Scientist: The site on this YlbF family regulator mixes exposed aromatic and methionine side chains with acidic ones, so a binder must cover greasy surface without stranding charges.

The target sequence: MAHEVLDRAHLEAMLVRLVPGQTPEKALARLLLEEAQRRLIRYRKMDRDFRQKYQVPFETFRERMLEMALSFEEEQDYFDWEMAVTGIEEMLKAIEELGSFDLL

The starting minibinder: SDKMEEYLKLIKKKKGDKEEAEKIIRNFLEGEQKLERFHQAEPKSEEEKEIQEKIYKKVSARSKKYKEKAKKILKKFNGFTDEELDEIFDNN

Predicted structure:
């Protein structure tokens, strides 16, 4: 109750507890790297699953989305698939950037 | 068939069952969150931005029409008041 507002000091204490033996900054970077790696795995699986479901590359499915009347389910799948494809790129970039900080 | 039309049929089929009709429409409205997430994503180029906006306008216009039809059906067949519909649909 006394700590309903998240501030820097509380966050830093939590980071040290979760990743002992690291500065708060390195602990955060490590946790972000781990999260990016988990998301990359999830996005790659989503991309593979949608390729199997629709039997076309994403770019072909996007052309269908632009030029045809797709069902509601197909539109919802397009939004998830686009998020996965974009997310793969974003997570690879984040992993590269975070790996440059020497988190060992 | 179009899943939006399936939702309209299901709501109409649940005549007099206000609770089930509300569950069905709320499931549809949760699906609408994907459209908004898609629109909030930052495009990588001007070409990607144009594609994003074209898709958003197409789907959002159809979604608006569907919501208007759903409100009419909910009121006519499921006993919802205008105030209850405003609460459910969030005035967008």
């Amino acid at each position: 109750m006394a700590h309903e507002v998240l501030d820097r000091a509380h966050l830093e204490a939590m980071l040290v507890r979760l990743v002992p033996g690291q500065t708060p900054e390195k602990a955060l970077a490590r946790l972000l790297l781990e999260e990016a790696q988990r998301r990359l795995i999830r996005y790659r699986k989503m991309d593979r699953d949608f390729r199997q479901k629709y039997q076309v590359p994403f770019e072909t499915f996007r052309e269908r989305m632009l030029e045809m009347a797709l069902s509601f389910e197909e539109e919802q799948d397009y939004f998830d698939w686009e998020m996965a494809v974009t997310g793969i790129e974003e997570m690879l970039k984040a992993i590269e950037e975070l790996g440059s900080f020497d988190l060992l | 068939s179009d899943k939006m039309e399936e939702y309209l049929k299901l709501i109409k089929k649940k005549k007099g069952d206000k609770e089930e009709a509300e569950k069905i429409i709320r499931n549809f409205l949760e699906g609408e969150q994907k459209l908004e997430r898609f629109h909030q994503a930052e495009p990588k180029s001007e070409e990607e931005k144009e594609i994003q906006e074209k898709i958003y306008k197409k789907v959002s216009a159809r979604s608006k029409k569907y919501k208007e039809k759903a409100k009419k059906i909910l009121k006519k067949f499921n006993g919802f008041t205008d105030e209850e519909l405003d609460e459910i649909f969030d005035n967008n």

Colleague: Every structure and outcome here is a model's prediction; none comes from experiment.

Scientist: Take F28Y with I55F. Binder Phe28 rests on target Phe72, and binder Ile55 against target Met65, Leu66, Tyr78 and Phe79. Is binding diminished?

Colleague: Yes, greatly, by prediction, and no reliable complex emerges. A ring may overcrowd the space Ile55 fills, though Tyr28 could also be responsible.

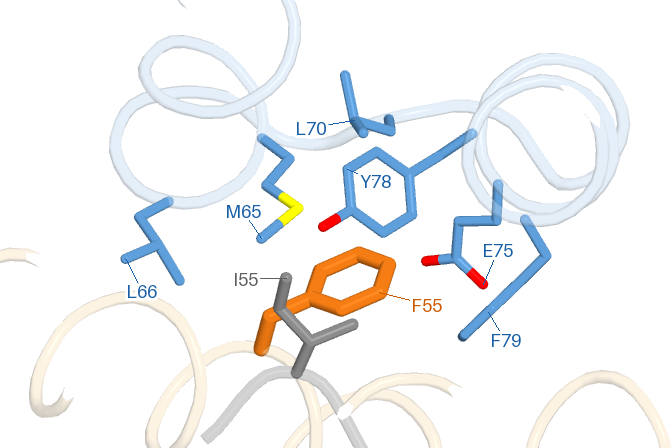
I55F near target Met65, Leu66, Tyr78 and Phe79, with the old side chain gray, the new orange and target residues blue. In every panel, a dashed line is a polar contact in that particular model; the text follows the consensus of the predictions, so the two can differ.

Scientist: Binder Leu35 lies against target Phe79, while binder Glu48 grazes target Arg62. Does L35N with E48D keep, gain or lose binding?

Colleague: It is expected to lose heavily, with no dependable placement. Polar asparagine is plausibly a poor partner for that ring, but Asp48 is not tested alone.

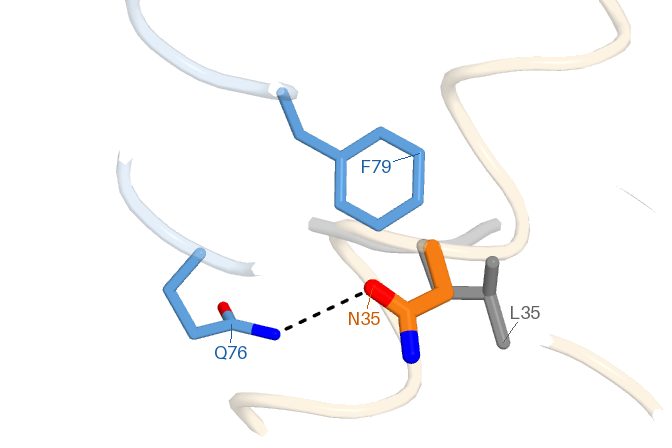
L35N beside target Gln76 and Phe79.

Scientist: Rate K14Y with E46D. Neither binder residue has a lasting target contact.

Colleague: Neutral, most likely. The replacements also stay clear, and binder Phe28 leaves target Phe72 at no apparent cost.

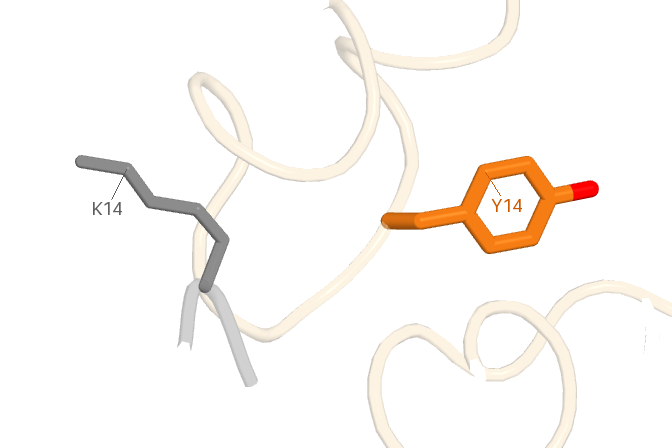
K14Y, with the old binder overlaid on the new pose and no target residue nearby.

Scientist: Now F28Y with R62I. Besides Phe28's contact, binder Arg62 hydrogen-bonds to the target's Leu70 backbone and pairs with its Glu75. Will this mutant bind worse?

Colleague: Far worse, the model predicts, and its position is uncertain. Isoleucine can make neither polar interaction, though Tyr28 again confounds the explanation.

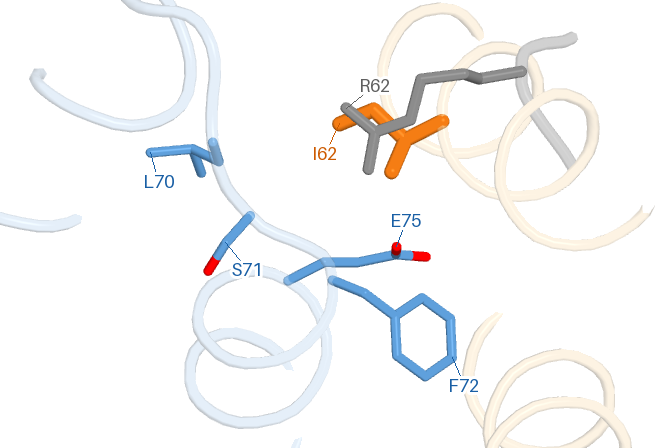
R62I near target Leu70, Phe72 and Glu75.

Scientist: What is the net effect of E19K with Y66R? Neither binder position steadily touches the target.

Colleague: A predicted gain, so this becomes the parent sequence. Lys19 makes no steady contact, but binder Arg66 lies against target Phe72 and forms a salt bridge with Glu75. Arginine's long, charged side chain probably suits a ring beside an acid, although Lys19's charge may help too.

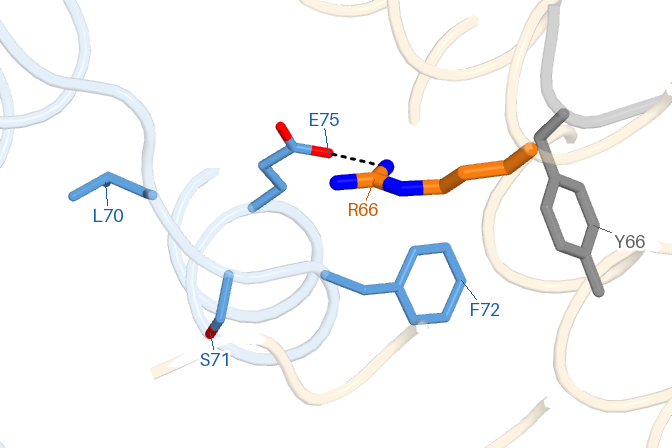
Y66R near target Phe72 and Glu75.

Scientist: Binder Ser1 brushes target Ser71, and binder Leu8 has no stable contact. Do S1M and L8E diminish binding?

Colleague: No, predicted binding is about unchanged, and the parent sequence stays. Met1 skims target Glu73, Glu8 stays clear, and binder Glu32 now meets target Phe72. These positions seem peripheral.

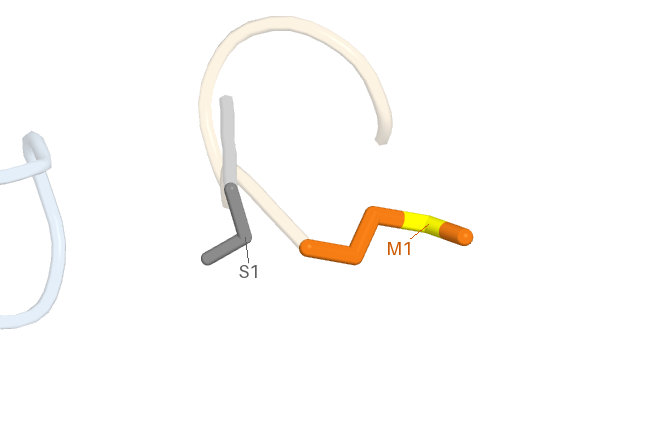
S1M, with the old binder superposed on the new pose and no target residue in range.

Scientist: Binder Gly31 just reaches target Phe72 and Gln76, and Ile55 sits in its hydrophobic cluster. Does G31A with I55L keep, gain or lose binding?

Colleague: A large loss is likely, with no credible pose. Leucine branches differently and may fit badly, or position 31 may lack room for a methyl group.

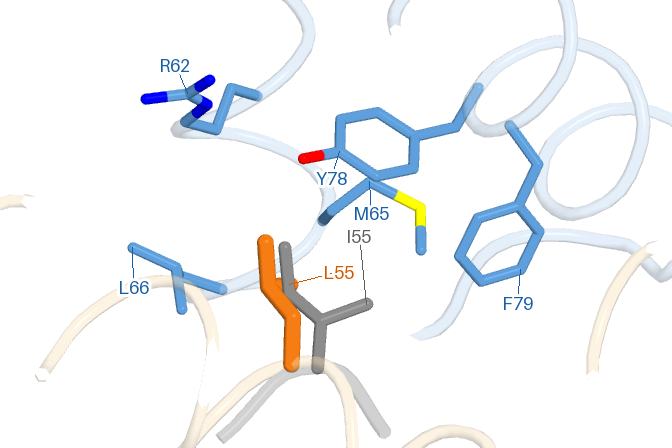
I55L among target Met65, Leu66, Tyr78 and Phe79.

Scientist: Rate K34E with V59N. Binder Lys34 lies along target Phe79 and Asp80, forming a salt bridge with the latter; binder Val59 touches target Glu75 and Phe79.

Colleague: Very harmful, most likely; the model cannot place it confidently. Glu34 could repel Asp80, and Asn59 would put polarity against Phe79. Either might suffice.

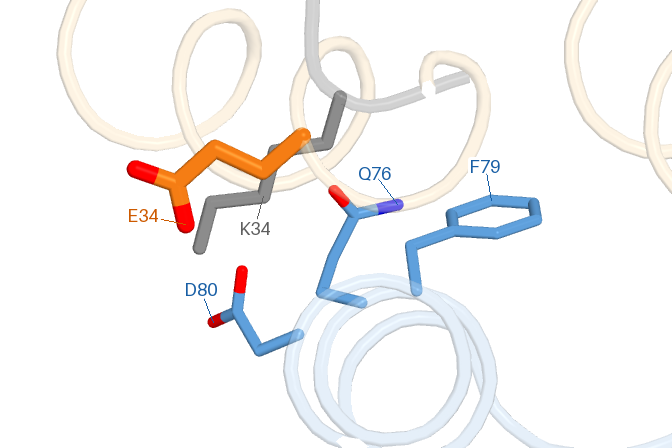
K34E, overlaid on the earlier pose, near target Phe79 and Asp80.

Scientist: Consider G31D with K58Q. Gly31 makes only those glancing contacts, while binder Lys58 hydrogen-bonds to the backbone of target Met65, Leu66 and Met68. Will it bind worse?

Colleague: Yes, much worse in the prediction. Asp31 meets target Phe72 and hydrogen-bonds to Gln76, and binder Arg62 settles against target Glu75, but Gln58 only grazes Met65 and Leu66. Lysine probably caps the carbonyls ending that target helix, a job the shorter, neutral glutamine does poorly. Asp31 may also cost something.

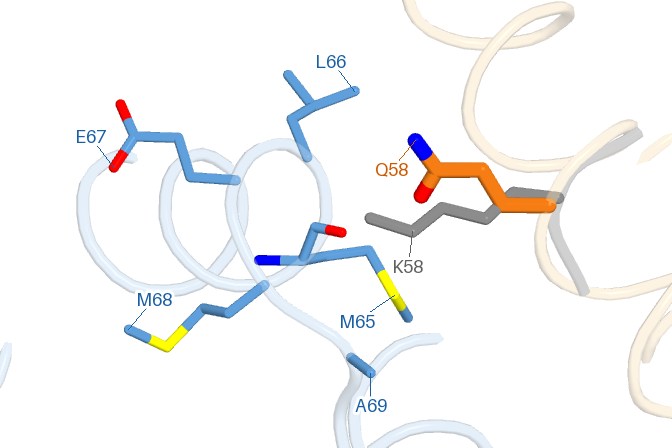
K58Q near target Met65, Leu66 and Met68.

Scientist: Binder Phe28 now only brushes target Phe72, and binder Lys54 leans on target Leu66. What is the net effect of F28L with K54D?

Colleague: A predicted loss. Neither replacement holds a contact, and binder Lys58 loses its bonds to target Met65 and Met68. Aspartate may be too short to cover Leu66 and may divert Lys58, though Leu28's share is unknown.

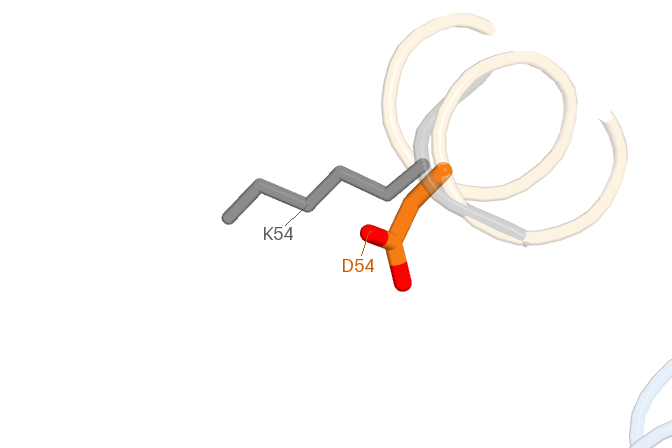
K54D, with the old binder laid over the new pose and no target residue close by.

Scientist: Binder Lys3 skims target Glu73, and binder Phe77 has no steady contact. Is binding diminished by K3N with F77D?

Colleague: No, it is predicted to stay about level. Neither new residue engages the target, so little seems at stake.

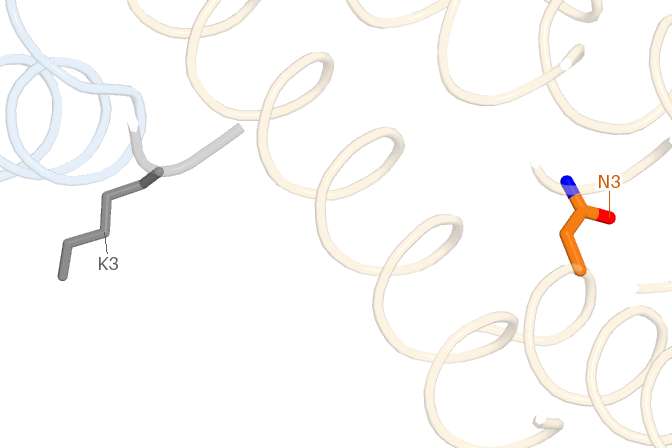
K3N, with the old binder overlaid on the new pose and no target residue within reach.

Scientist: Binder Lys34 still contacts target Phe79 and Asp80, and binder Glu48 now forms a salt bridge with target Arg62. Does K34L with E48P keep, gain or lose binding?

Colleague: It is expected to lose badly, without a trustworthy pose. Both salt bridges become impossible, and proline may distort the binder's third helix.

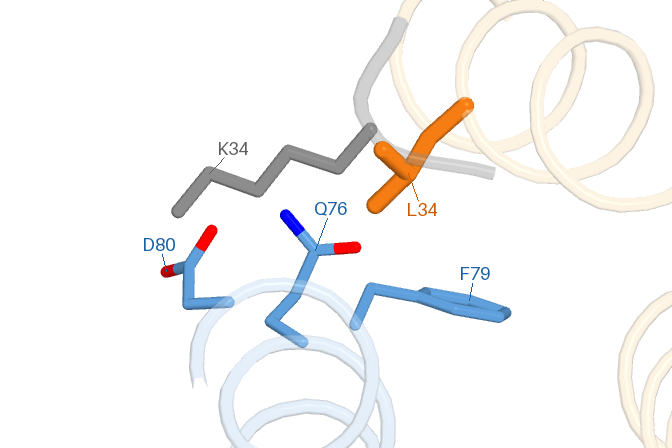
K34L beside target Phe79 and Asp80.

Scientist: Rate S1G with F28W. Binder Ser1 and Phe28 lightly touch target Ser71 and Phe72, respectively.

Colleague: Very harmful, most likely, with no convincing complex. Such faint contacts don't explain it. Since position 1 tolerates methionine, I suspect tryptophan's bulk.

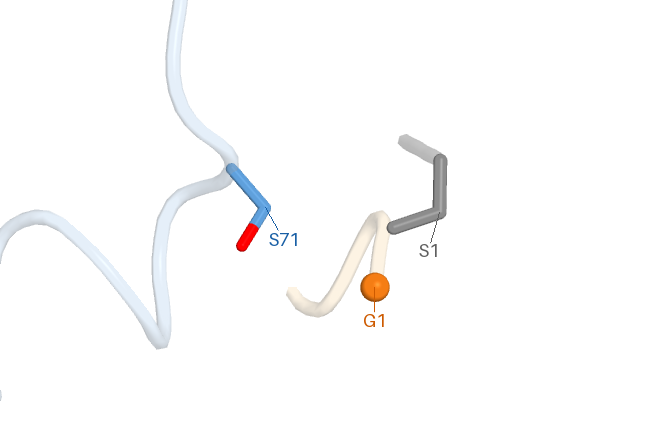
S1G, superposed on the earlier pose, near target Ser71.

Scientist: Binder Arg37 bonds to the target's Phe79 backbone, pairs with Asp80 and covers Met83; binder Arg62 pairs with target Glu75. Will R37H with R62H bind worse?

Colleague: Yes, predicted binding falls. His37 loses steady contact, and His62 offers Glu75 a hydrogen bond instead of a salt bridge. Histidine presumably lacks the reach and charge.

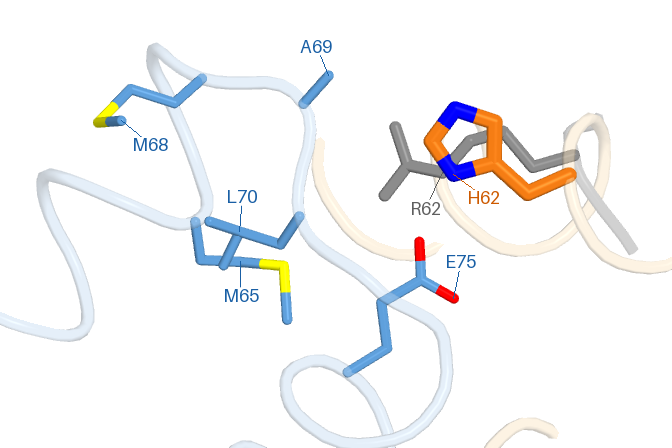
R62H near target Leu70 and Glu75.

Scientist: Binder Met4 touches target Phe72, and binder Phe38 nestles against target Tyr78, Phe79 and Glu82. What is the net effect of M4R with F38Y?

Colleague: A predicted gain, giving a new parent sequence. Arg4 has no steady contact, while Tyr38 keeps the ring's packing and adds a hydrogen bond to target Tyr78. Binder Arg62 also rests against target Glu75. The hydroxyl is a plausible cause, but it is not isolated from Arg4's added charge.

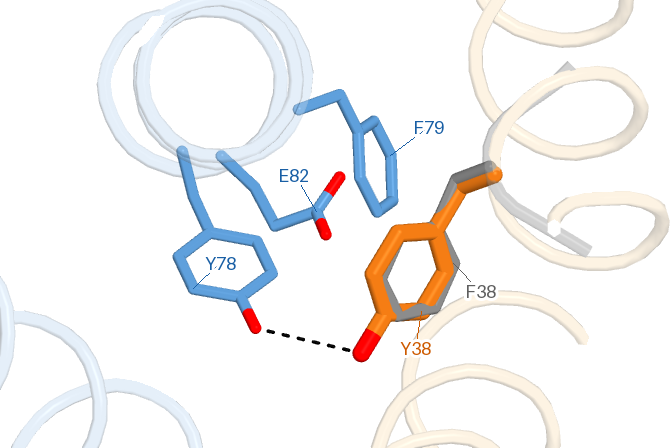
F38Y against target Tyr78, Phe79 and Glu82.

Scientist: Binder Leu35 rests on target Phe79, and Glu48 now has no lasting contact. Do L35F and E48Q diminish binding?

Colleague: Yes, sharply, by prediction. Phe35 still meets Phe79, and Gln48 stays clear. But binder Lys58, now against target Leu66, loses its backbone bonds to Met65 and Met68, and binder Arg62 loses its bond to target Leu70. The bigger ring may shift the binder, though Gln48 could contribute.

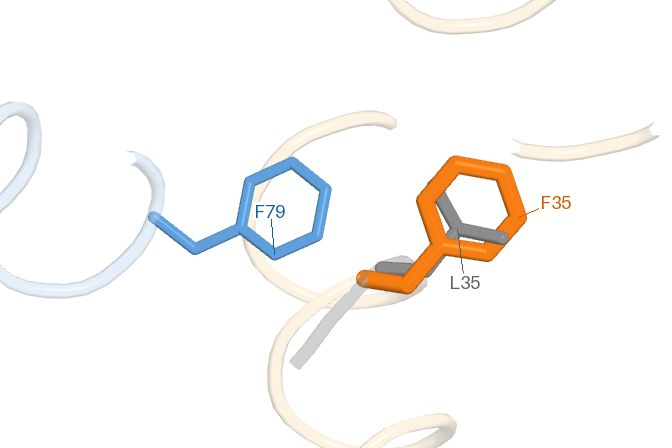
L35F beside target Phe79.

Scientist: Which design is best overall?

Colleague: The one carrying E19K, Y66R, M4R and F38Y. It is predicted to bind far better than the start, with a confidently modelled interface.

Its sequence: SDKREEYLKLIKKKKGDKKEAEKIIRNFLEGEQKLERYHQAEPKSEEEKEIQEKIYKKVSARSKKRKEKAKKILKKFNGFTDEELDEIFDNN

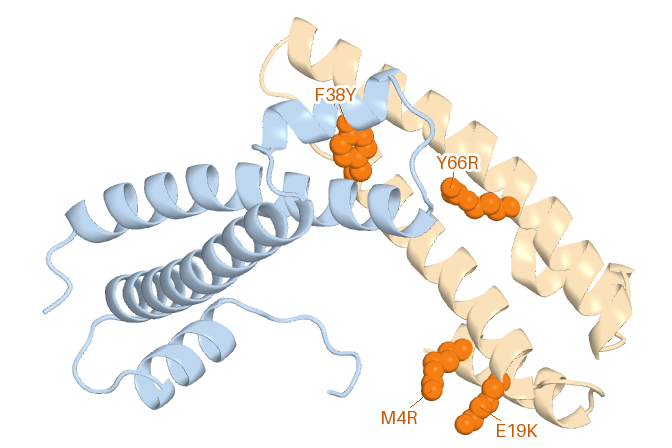
The final complex, with the target pale blue, the binder pale orange and side chains changed from the start as orange spheres.

Scientist: What does this target want from a binder?

Colleague: The predictions favor aliphatic side chains at binder positions 35, 51, 55 and 59, covering target Met65, Leu66, Tyr78 and Phe79, with tyrosine at 38 adding a hydrogen bond. Around them they favor long, positive side chains: binder Lys34 and Arg37 for target Asp80, Lys44 for Glu89, Arg62 and Arg66 for Glu75, Lys54 over Leu66, and Lys58 for the backbone at the helix end.

They argue against reshaping binder positions 35 and 55, enlarging 28 or 31, and shortening or neutralizing those basic contacts. Because substitutions come in pairs, each single-position preference remains an inference.